# Side-chain swaps in a minibinder against a Roadblock/LAMTOR2 domain

The target is a Roadblock/LAMTOR2 domain-containing protein from Burkholderiales.

Target sequence: MDELMQRLIDECRMQDAVAMATLDNGMHVFAYPLPDQRTLLALGVGPDAALTAVELLERRAADLRDAADWLPSMFNDGSLYLLRRLKAEEEEGGEALAMQLELAMELLN

Starting binder sequence: KLKAKEMYLVGLGTKAGKAAKKAAEAVEAIEEAFADFSDEDQKKVTKEALDVIRGKGEMTEKVQHKFPLPKDAEPFFNEDERTRLPQ

Here is the predicted structure of the unmutated complex.
């Protein structure tokens, strides 16, 4: 997981492009290059997922202390995403990133 | 551990790239707006957003700007615009 996410982070910066993947659990992830060597990371579910926007917002609000920096969004096809501007320590991958990804996946499950 | 089925690049000038840019701009604006918010303030804004989604309130620029609601973003993934990354 960390190796996959680190590759997306590295590729989006090296290629100046959106790097994206579909995970084995059906979730979608993308990385977008931001100024100042930062990265927007997004984790989402497709429009066919059972999760609704209401459920996602309620789950986030119930755990807001930990989840506030994962920002919800919906694309016009109905897919739901959690968006995060990675902190410097998370750009290097490792445990900091892994903990945040586990939280986001829990919210989207 | 989760593995990727497929990995792709999408150009920043495509529909998907522009959608990701709009998401990035919204995130930056919202992080600035939330910098001084307590957990209680964020819960209040979340309740306002839920009311709008449920049709019980109005979407204002303040609510939309500070807490993006799911709506009307362009389709993010377009198969015709993808470049496959090698595994």
């Amino acid at each position: 997981m960390d190796e996959l996410m680190q590759r997306l982070i590295d590729e989006c910066r090296m290629q100046d492009a959106v790097a994206m993947a579909t995970l084995d659990n059906g979730m979608h992830v993308f990385a977008y290059p931001l100024p100042d060597q930062r990265t927007l990371l997004a984790l989402g579910v497709g429009p066919d997922a059972a999760l609704t926007a209401v459920e996602l917002l309620e789950r986030r609000a119930a755990d807001l202390r930990d989840a506030a920096d994962w920002l919800p969004s919906m694309f016009n096809d109905g897919s739901l995403y959690l968006l995060r501007r990675l902190k410097a320590e998370e750009e290097e991958g490792g445990e900091a990133l892994a903990m945040q990804l586990e939280l986001a996946m829990e919210l989207l499950n | 551990k989760l593995k990727a089925k497929e990995m792709y690049l999408v150009g920043l000038g495509t529909k998907a790239g522009k959608a990701a840019k709009k998401a990035a701009e919204a995130v930056e604006a919202i992080e600035e707006a939330f910098a001084d918010f307590s957990d209680e303030d964020q819960k209040k804004v979340t309740k306002e957003a839920l009311d709008v989604i449920r049709g019980k309130g109005e979407m204002t620029e303040k609510v939309q700007h500070k807490f993006p609601l799911p709506k009307d973003a362009e389709p993010f993934f377009n198969e015709d615009e993808r470049t496959r990354l090698p595994q």

All structures and binding effects described here are computed, and none has been tested by experiment.

## 1. K1R, K3N, A73R and F76D

Among these binder loop residues, Lys1 has no steady partner, Lys3 bonds to the backbone of target Asp24, Ala73 meets target Phe75 and Asn76, and Phe76 lies against target Met20, Phe30, Phe75 and Tyr81. Predicted binding is essentially unchanged, so the starting design remains the current lead. Asn3 keeps the backbone bond, but Arg73 only grazes the target and Asp76 disengages. The contacts do not explain why these losses are tolerated.

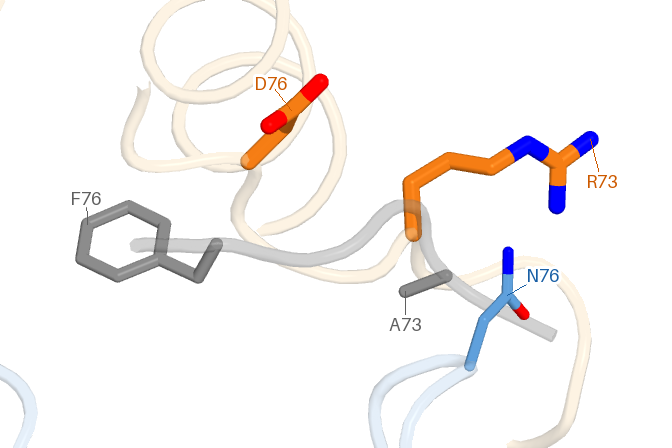
F76D and A73R near target Asn76, with the old binder overlaid on the new pose (old side chains gray, new ones orange, target residues blue). Each close-up shows one of several predicted models, with close polar atoms joined by dashes; a bond that most other predictions lack is treated as absent in the text.

## 2. K5N and A73L

Lys5, in the binder's strand, pairs with the backbone of target Thr22 and touches Asp24, while loop residue Ala73 hydrogen-bonds to target Asn76. The calculation is indifferent to this mutant, which is set aside. Both new residues merely brush the target, suggesting that the original contacts are dispensable here.

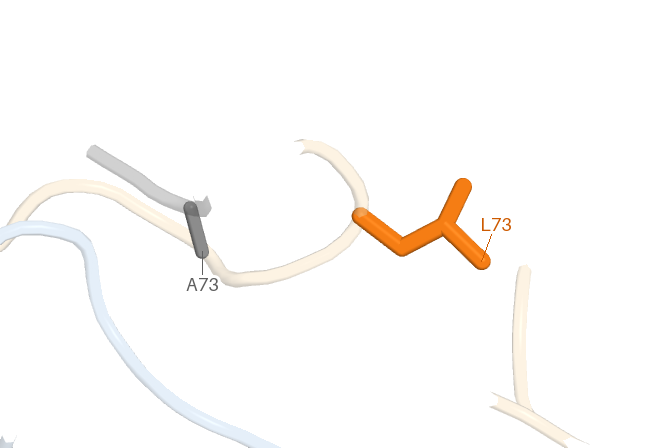
A73L, with the old binder overlaid on the new pose and no target residue near enough to draw.

## 3. M7I, E74D, P75L and F77D

Strand residue Met7 rests on target Leu4, Arg7 and Leu8. In the binder's loop, Glu74 and Pro75 make little contact, and Phe77 covers target Met20 and His28. The mutant ties in silico and is not kept. Ile7 loses target Leu8 and position 77 detaches, but Leu75 reaches target Phe30, Phe75 and Tyr81, perhaps compensating.

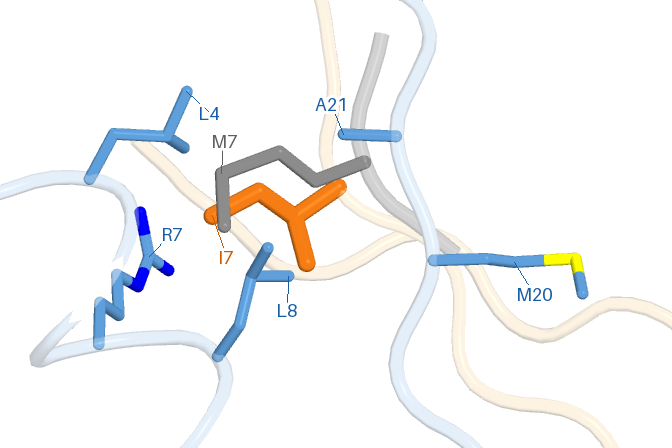
M7I beside target Leu4, Arg7 and Leu8.

## 4. L50I

Leu50, on the binder's second helix, sits against the target helix bearing Val54, Leu57 and Glu58. Isoleucine is predicted to boost binding, and this mutant becomes the current lead. Ile50 retains target Val54 and Leu57, binder Thr46 gains target Leu57, and binder Leu69 forms a backbone hydrogen bond with target Pro72. Branching nearer the backbone may seat the helices better while preserving hydrophobic contact.

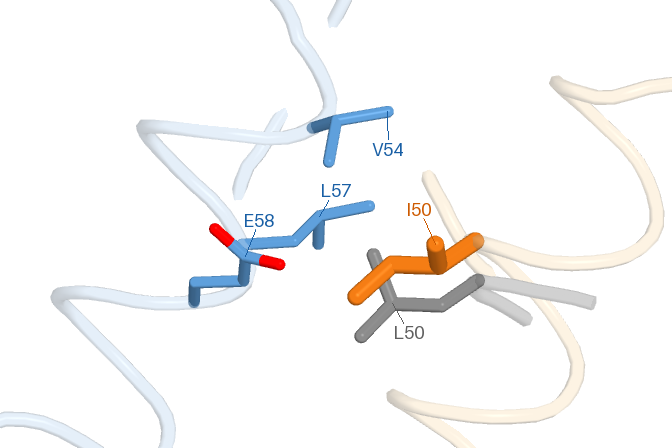
L50I against target Val54, Leu57 and Glu58.

## 5. D72N, P75F and F77D

In the binder's loop, Asp72 hydrogen-bonds to target Asn76, Pro75 touches target Asp77, and Phe77 contacts target Met20 and His28. The swaps are computed to be neutral, leaving the current lead in place. Asn72 preserves its bond and position 77 again detaches, so a ring at 77 appears unnecessary.

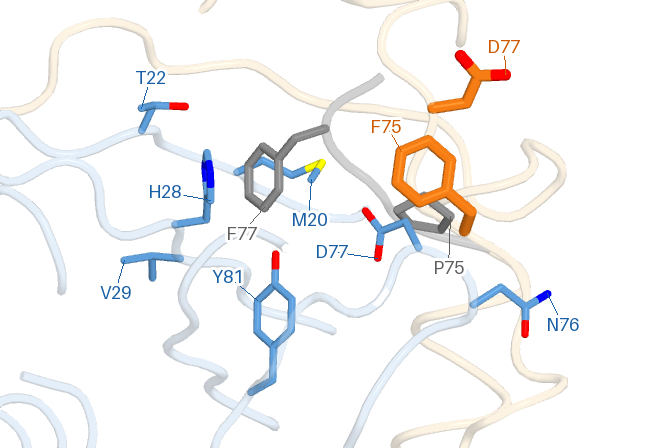
P75F and F77D near target Met20, His28 and Asp77.

## 6. L12Y and G17L

Leu12, just beyond the binder's strand, nestles against target Asp16, Ala17 and Tyr32. Gly17, in the first helix, scarcely reaches target Val18 and Tyr32. The pair is strongly disfavored by the calculation and is dropped. Leu17 meets target Tyr32, but Tyr12 finds no steady partner and binder Leu69 loses its backbone bond. Uncovering this target patch may contribute, though neither swap is isolated.

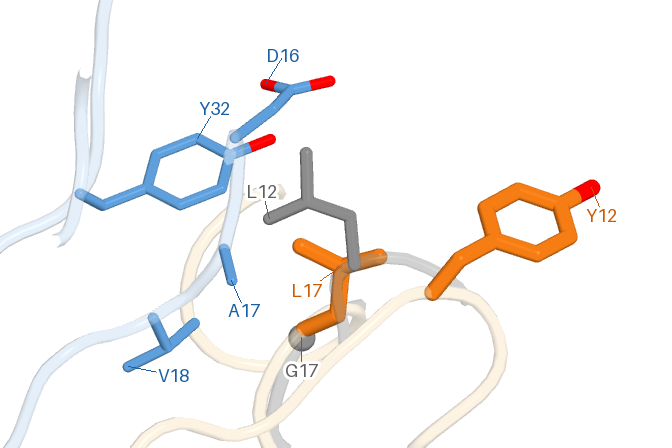
L12Y and G17L with target Asp16, Ala17, Val18 and Tyr32.

## 7. K3D, E6Y, A20S and L69P

Binder Lys3 and Glu6 make backbone bonds to target Asp24 and Thr22, and helical Ala20 touches target Tyr32. Loop residue Leu69 bonds to target Pro72 amid Leu71, Ser73 and Leu83. This mutant underperforms severely in silico and is discarded. It cannot be placed reliably on the target, so its contacts are unknown. Proline's lack of an amide hydrogen is one possible cause.

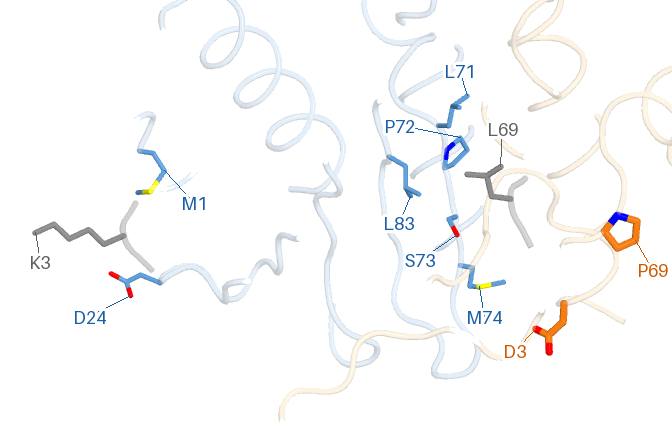
L69P and K3D overlaid on the earlier pose, near target Asp24, Leu71 and Pro72.

## 8. K3Y, G17Y, K66L and F77Q

Binder Lys3 bonds to target Asp24, helical Gly17 and Lys66 make little or no contact, and Phe77 lies on target Met20 and His28. The calculation favors the combination, making it the current lead. Tyr3 keeps the backbone bond, and Tyr17 covers target Ala17, Val18 and Tyr32 as binder Leu12 withdraws. Leu66 reaches target Pro72, while Gln77 hydrogen-bonds to target Asp77. Either the added packing or the polar pairing could be responsible.

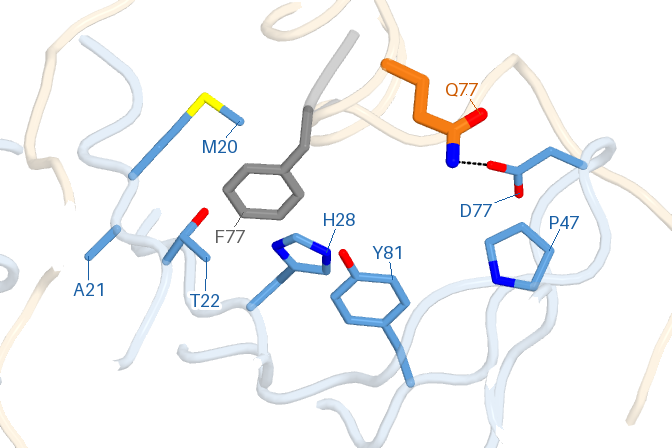
F77Q among target Met20, His28, Asp77 and Tyr81.

## 9. K43V

Lys43, on the binder's second helix, leans on target Ala61 and Leu64. Valine leaves predicted binding about level and is not adopted. The shorter side chain only skims both residues, implying that this contact contributes little.

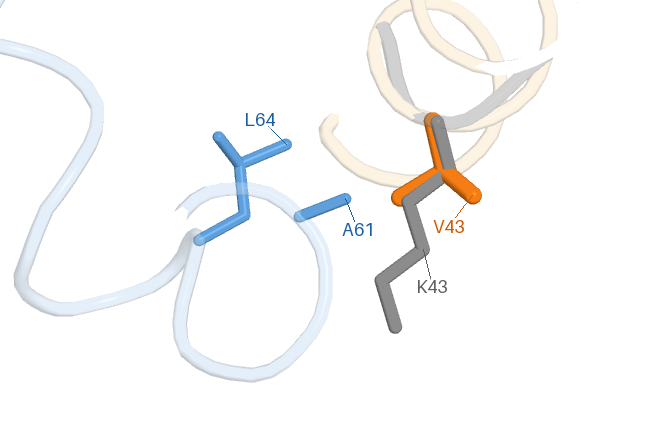
K43V opposite target Ala61 and Leu64.

## 10. Y3K, Y17G and E74N

Two swaps restore starting residues, replacing Tyr3, bonded to target Asp24, and Tyr17, on target Ala17, Val18 and Tyr32. Loop residue Glu74 contacts target Phe75 and Tyr81 but lies near the like-charged target Asp77. The mutant outperforms the current lead in silico and replaces it. Asn74 hydrogen-bonds to target Asp77 and Ser79, and binder Leu12 returns to target Asp16 and Ala17. Trading repulsion for hydrogen bonds plausibly helps, although the reversions may share the credit.

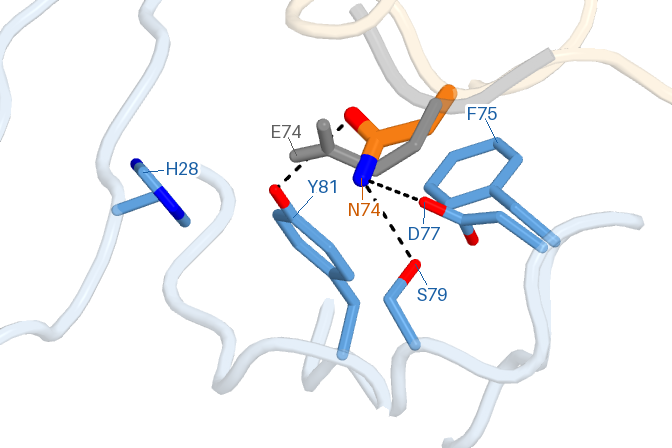
E74N with target Phe75, Asp77, Ser79 and Tyr81.

## 11. I30A and Q42L

Ile30, on the binder's first helix, contacts target Leu71, while Gln42, on the second, grazes target Arg60, Leu64 and Ala68. Together the swaps are computed to be favorable, and both enter the current lead. Ala30 keeps its partner and Leu42 remains peripheral, but binder Ala23 and Ala24 gain target Leu83 and Leu40. A smaller residue at 30 may let the helix settle closer, though it is not tested alone.

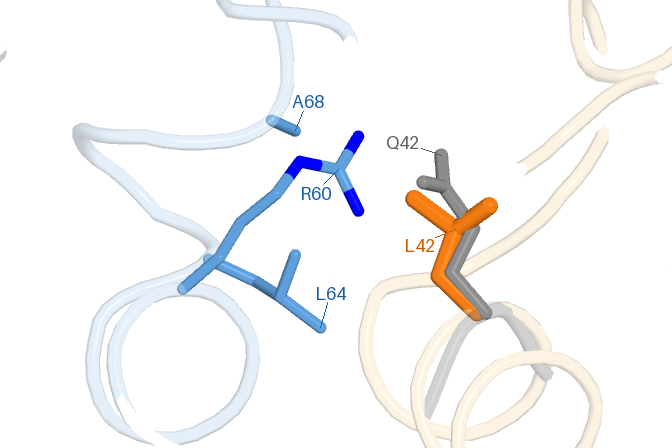
Q42L near target Arg60, Leu64 and Ala68.

## 12. Y8I, L12V, D39S and N74R

Strand residue Tyr8 covers target Met20, and binder Leu12 spans target Asp16, Ala17, Tyr32 and Pro33. Binder Asp39 touches target Leu64, and Asn74 bonds to target Asp77 and Ser79. The swaps are predicted to diminish binding sharply and are rejected. Ile8 keeps only its backbone bond, Val12 reaches only target Ala17, Ser39 makes faint contact and Arg74 disengages. Several losses probably add up.

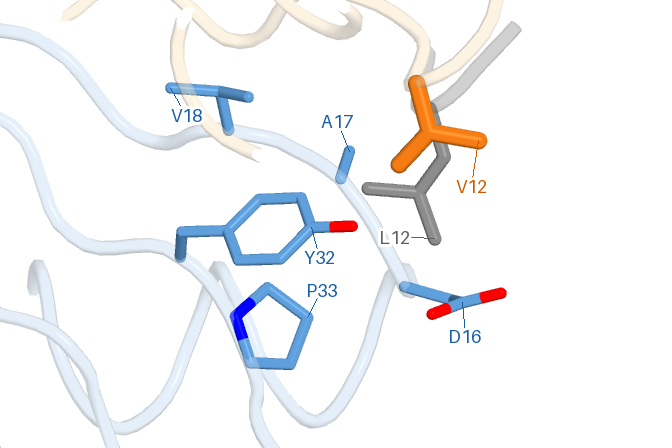
L12V beside target Asp16, Ala17, Tyr32 and Pro33.

## 13. V10Y and A73L

Val10, in the binder's strand, pairs with the backbone of target Val18 and fits against both Val18 and Met20. Binder Ala73 hardly touches target Phe75 and Asn76. The calculation disfavors this mutant, so the current lead stands. Leu73 gains target Asn76 and Asp77, but Tyr10 loses its packing against target Val18, and binder Tyr8 slips off target Met20. The ring may be too bulky for this strand position.

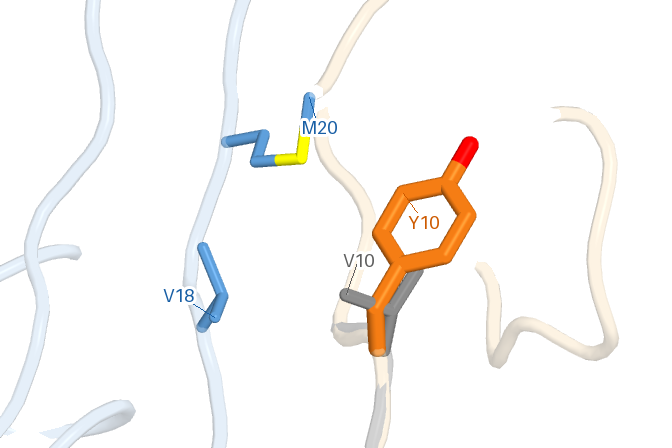
V10Y over target Val18 and Met20.

## 14. L12F

Binder Leu12 occupies the patch formed by target Asp16, Ala17, Tyr32 and Pro33. Phenylalanine performs comparably in silico and is not retained. It keeps these partners and adds target Val18, while binder Gln77 loses its hydrogen bond. The patch apparently accepts a larger hydrophobic group without net benefit.

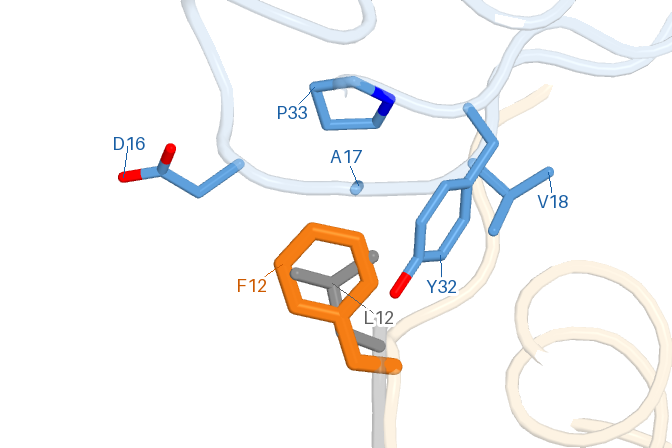
L12F against target Asp16, Ala17, Val18, Tyr32 and Pro33.

## 15. K5L, R54Q and A73N

Binder Lys5 contacts target Thr22 and Asp24, helical Arg54 forms a salt bridge with target Glu58, and Ala73 lies loosely by target Asn76. No clear change in binding is predicted, and the current lead stays. Leu5 adds target Leu23, Gln54 touches target Val54, and Asn73 hydrogen-bonds to target Asn76. The lost salt bridge may be minor or offset by these gains.

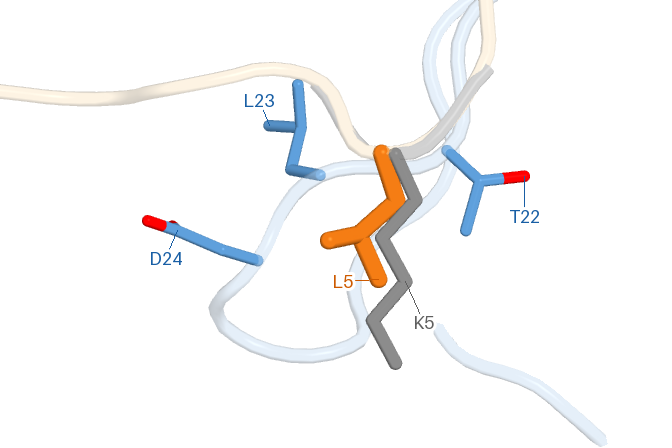
K5L alongside target Thr22, Leu23 and Asp24.

## 16. V10F and N74I

Binder Val10 rests on target Val18 and Met20, while Asn74 bonds to target Asp77 and Ser79. Computed to be unfavorable, the pair is left behind. Ile74 cannot make those side-chain bonds, and Phe10 repeats the packing losses seen with tyrosine. That recurrence suggests aromatic rings fit position 10 poorly, although both mutants carry a second swap.

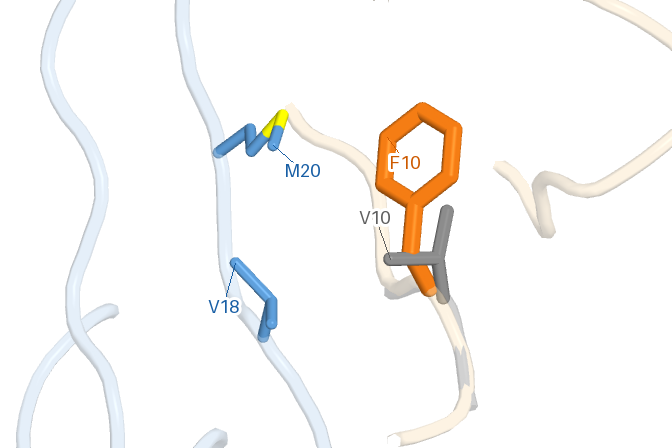
V10F over target Val18 and Met20.

## 17. P68L and F76Y

In the binder's loop, Pro68 touches target Leu71 and bonds through its backbone to target Ser73 and Met74. Phe76 lies among target Met20, Ala21, His28, Val29 and Phe30. The mutant underperforms by a wide margin in silico and is dropped. Tyr76 keeps those neighbors and adds bonds to the target backbone, whereas Leu68 loses both of its bonds. Losing proline's rigidity may unsettle the loop, or burying a hydroxyl may cost more than it returns.

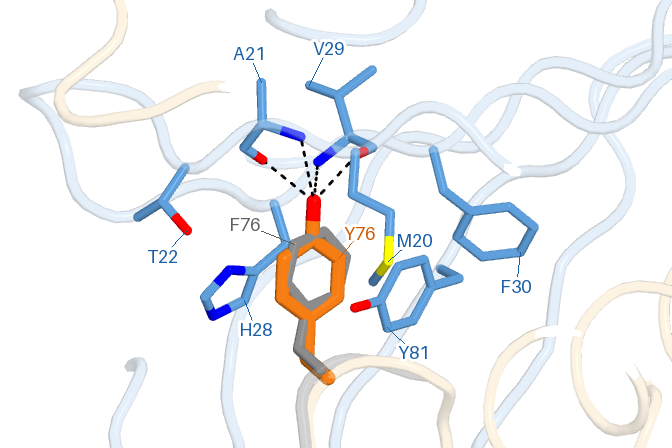
F76Y among target Met20, Ala21, His28, Val29 and Phe30.

## 18. E6D, R54K, A73V and L85A

Strand residue Glu6 pairs with target Thr22, binder Arg54 bridges to target Glu58, Ala73 makes slight contact, and Leu85 in the tail touches target Glu11. These swaps are predicted to diminish binding, and none is kept. Lys54 and Val73 find target Val54 and Asp77, but the salt bridge and tail contact disappear, as do the backbone bonds from binder positions 5 and 6. Aspartate, a poor strand former, may fray the pairing.

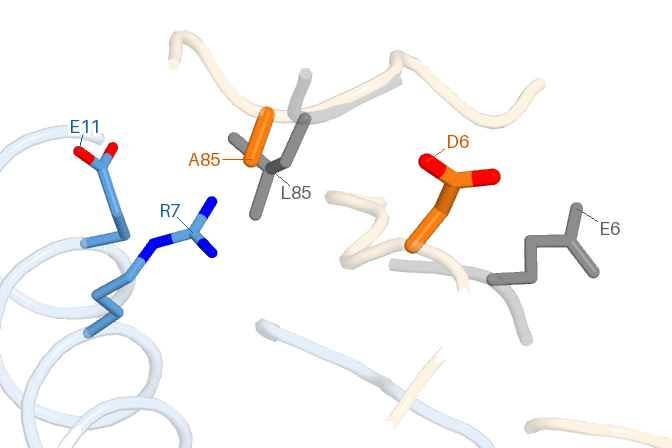
E6D and L85A with target Arg7 and Glu11.

## 19. L9I, F67L, P68I and D72N

Strand residue Leu9 touches target Gln15 and Ala19. In the binder's loop, Phe67 fits among target Ala53, Leu57, Pro72, Ser73, Met74 and Leu80, while Pro68 and Asp72 bond to the target backbone at Met74 and Asn76. The mutant is disfavored by the calculation and is not adopted. Ile9 and Asn72 keep their partners, but Leu67 takes over the bond to target Met74 and Ile68 turns toward target Leu57. The loop seems to shift register, sacrificing the ring's broad packing.

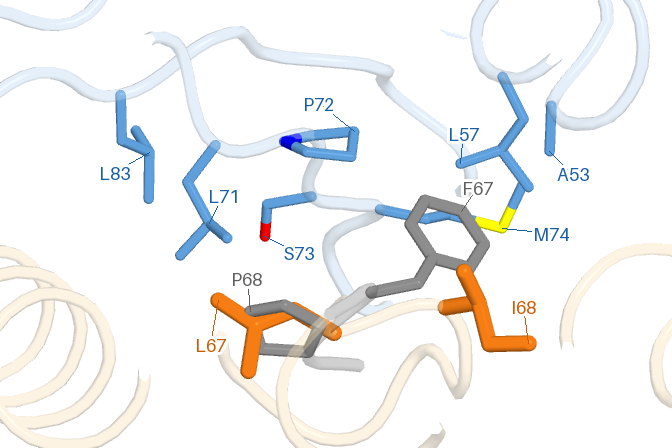
F67L and P68I near target Ala53, Leu57, Leu71 and Met74.

## The best design and what the predictions favor

Mutant 11 is the best overall. It carries I30A, Q42L, L50I, K66L, E74N and F77Q, and it far outperforms the starting design in silico.

Final binder sequence: KLKAKEMYLVGLGTKAGKAAKKAAEAVEAAEEAFADFSDEDLKKVTKEAIDVIRGKGEMTEKVQHLFPLPKDANPFQNEDERTRLPQ

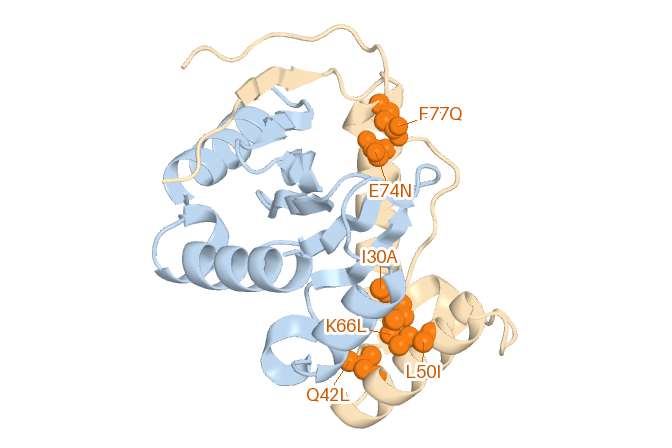
The final complex, with the target pale blue, the binder pale orange and side chains that differ from the start as orange spheres.

The predictions favor a binder whose strand, residues 5 to 10, pairs with target Val18, Met20 and Thr22. They prefer a compact valine at binder position 10, alongside Tyr8, and leucine or phenylalanine at 12. On the binder's helices, they favor small hydrophobic residues facing target Leu40, Leu71 and Leu83, and isoleucine at 50 against target Val54 and Leu57, the only gain traced to a single swap.

In the binder's long loop, the favored arrangement keeps Phe67 and Pro68 beside target Met74 and Phe76 against target Met20 and Phe30, with neutral amides at 74 and 77 facing target Asp77. Binder positions 3, 43 and 73 appear permissive. With the caution that the evidence comes from combined swaps, the predictions argue against aromatic rings at 10, valine or tyrosine at 12, aspartate at 6, tyrosine at 76, losing the hydrogen bonds of Asn74, and removing proline from 68 or introducing it at 69.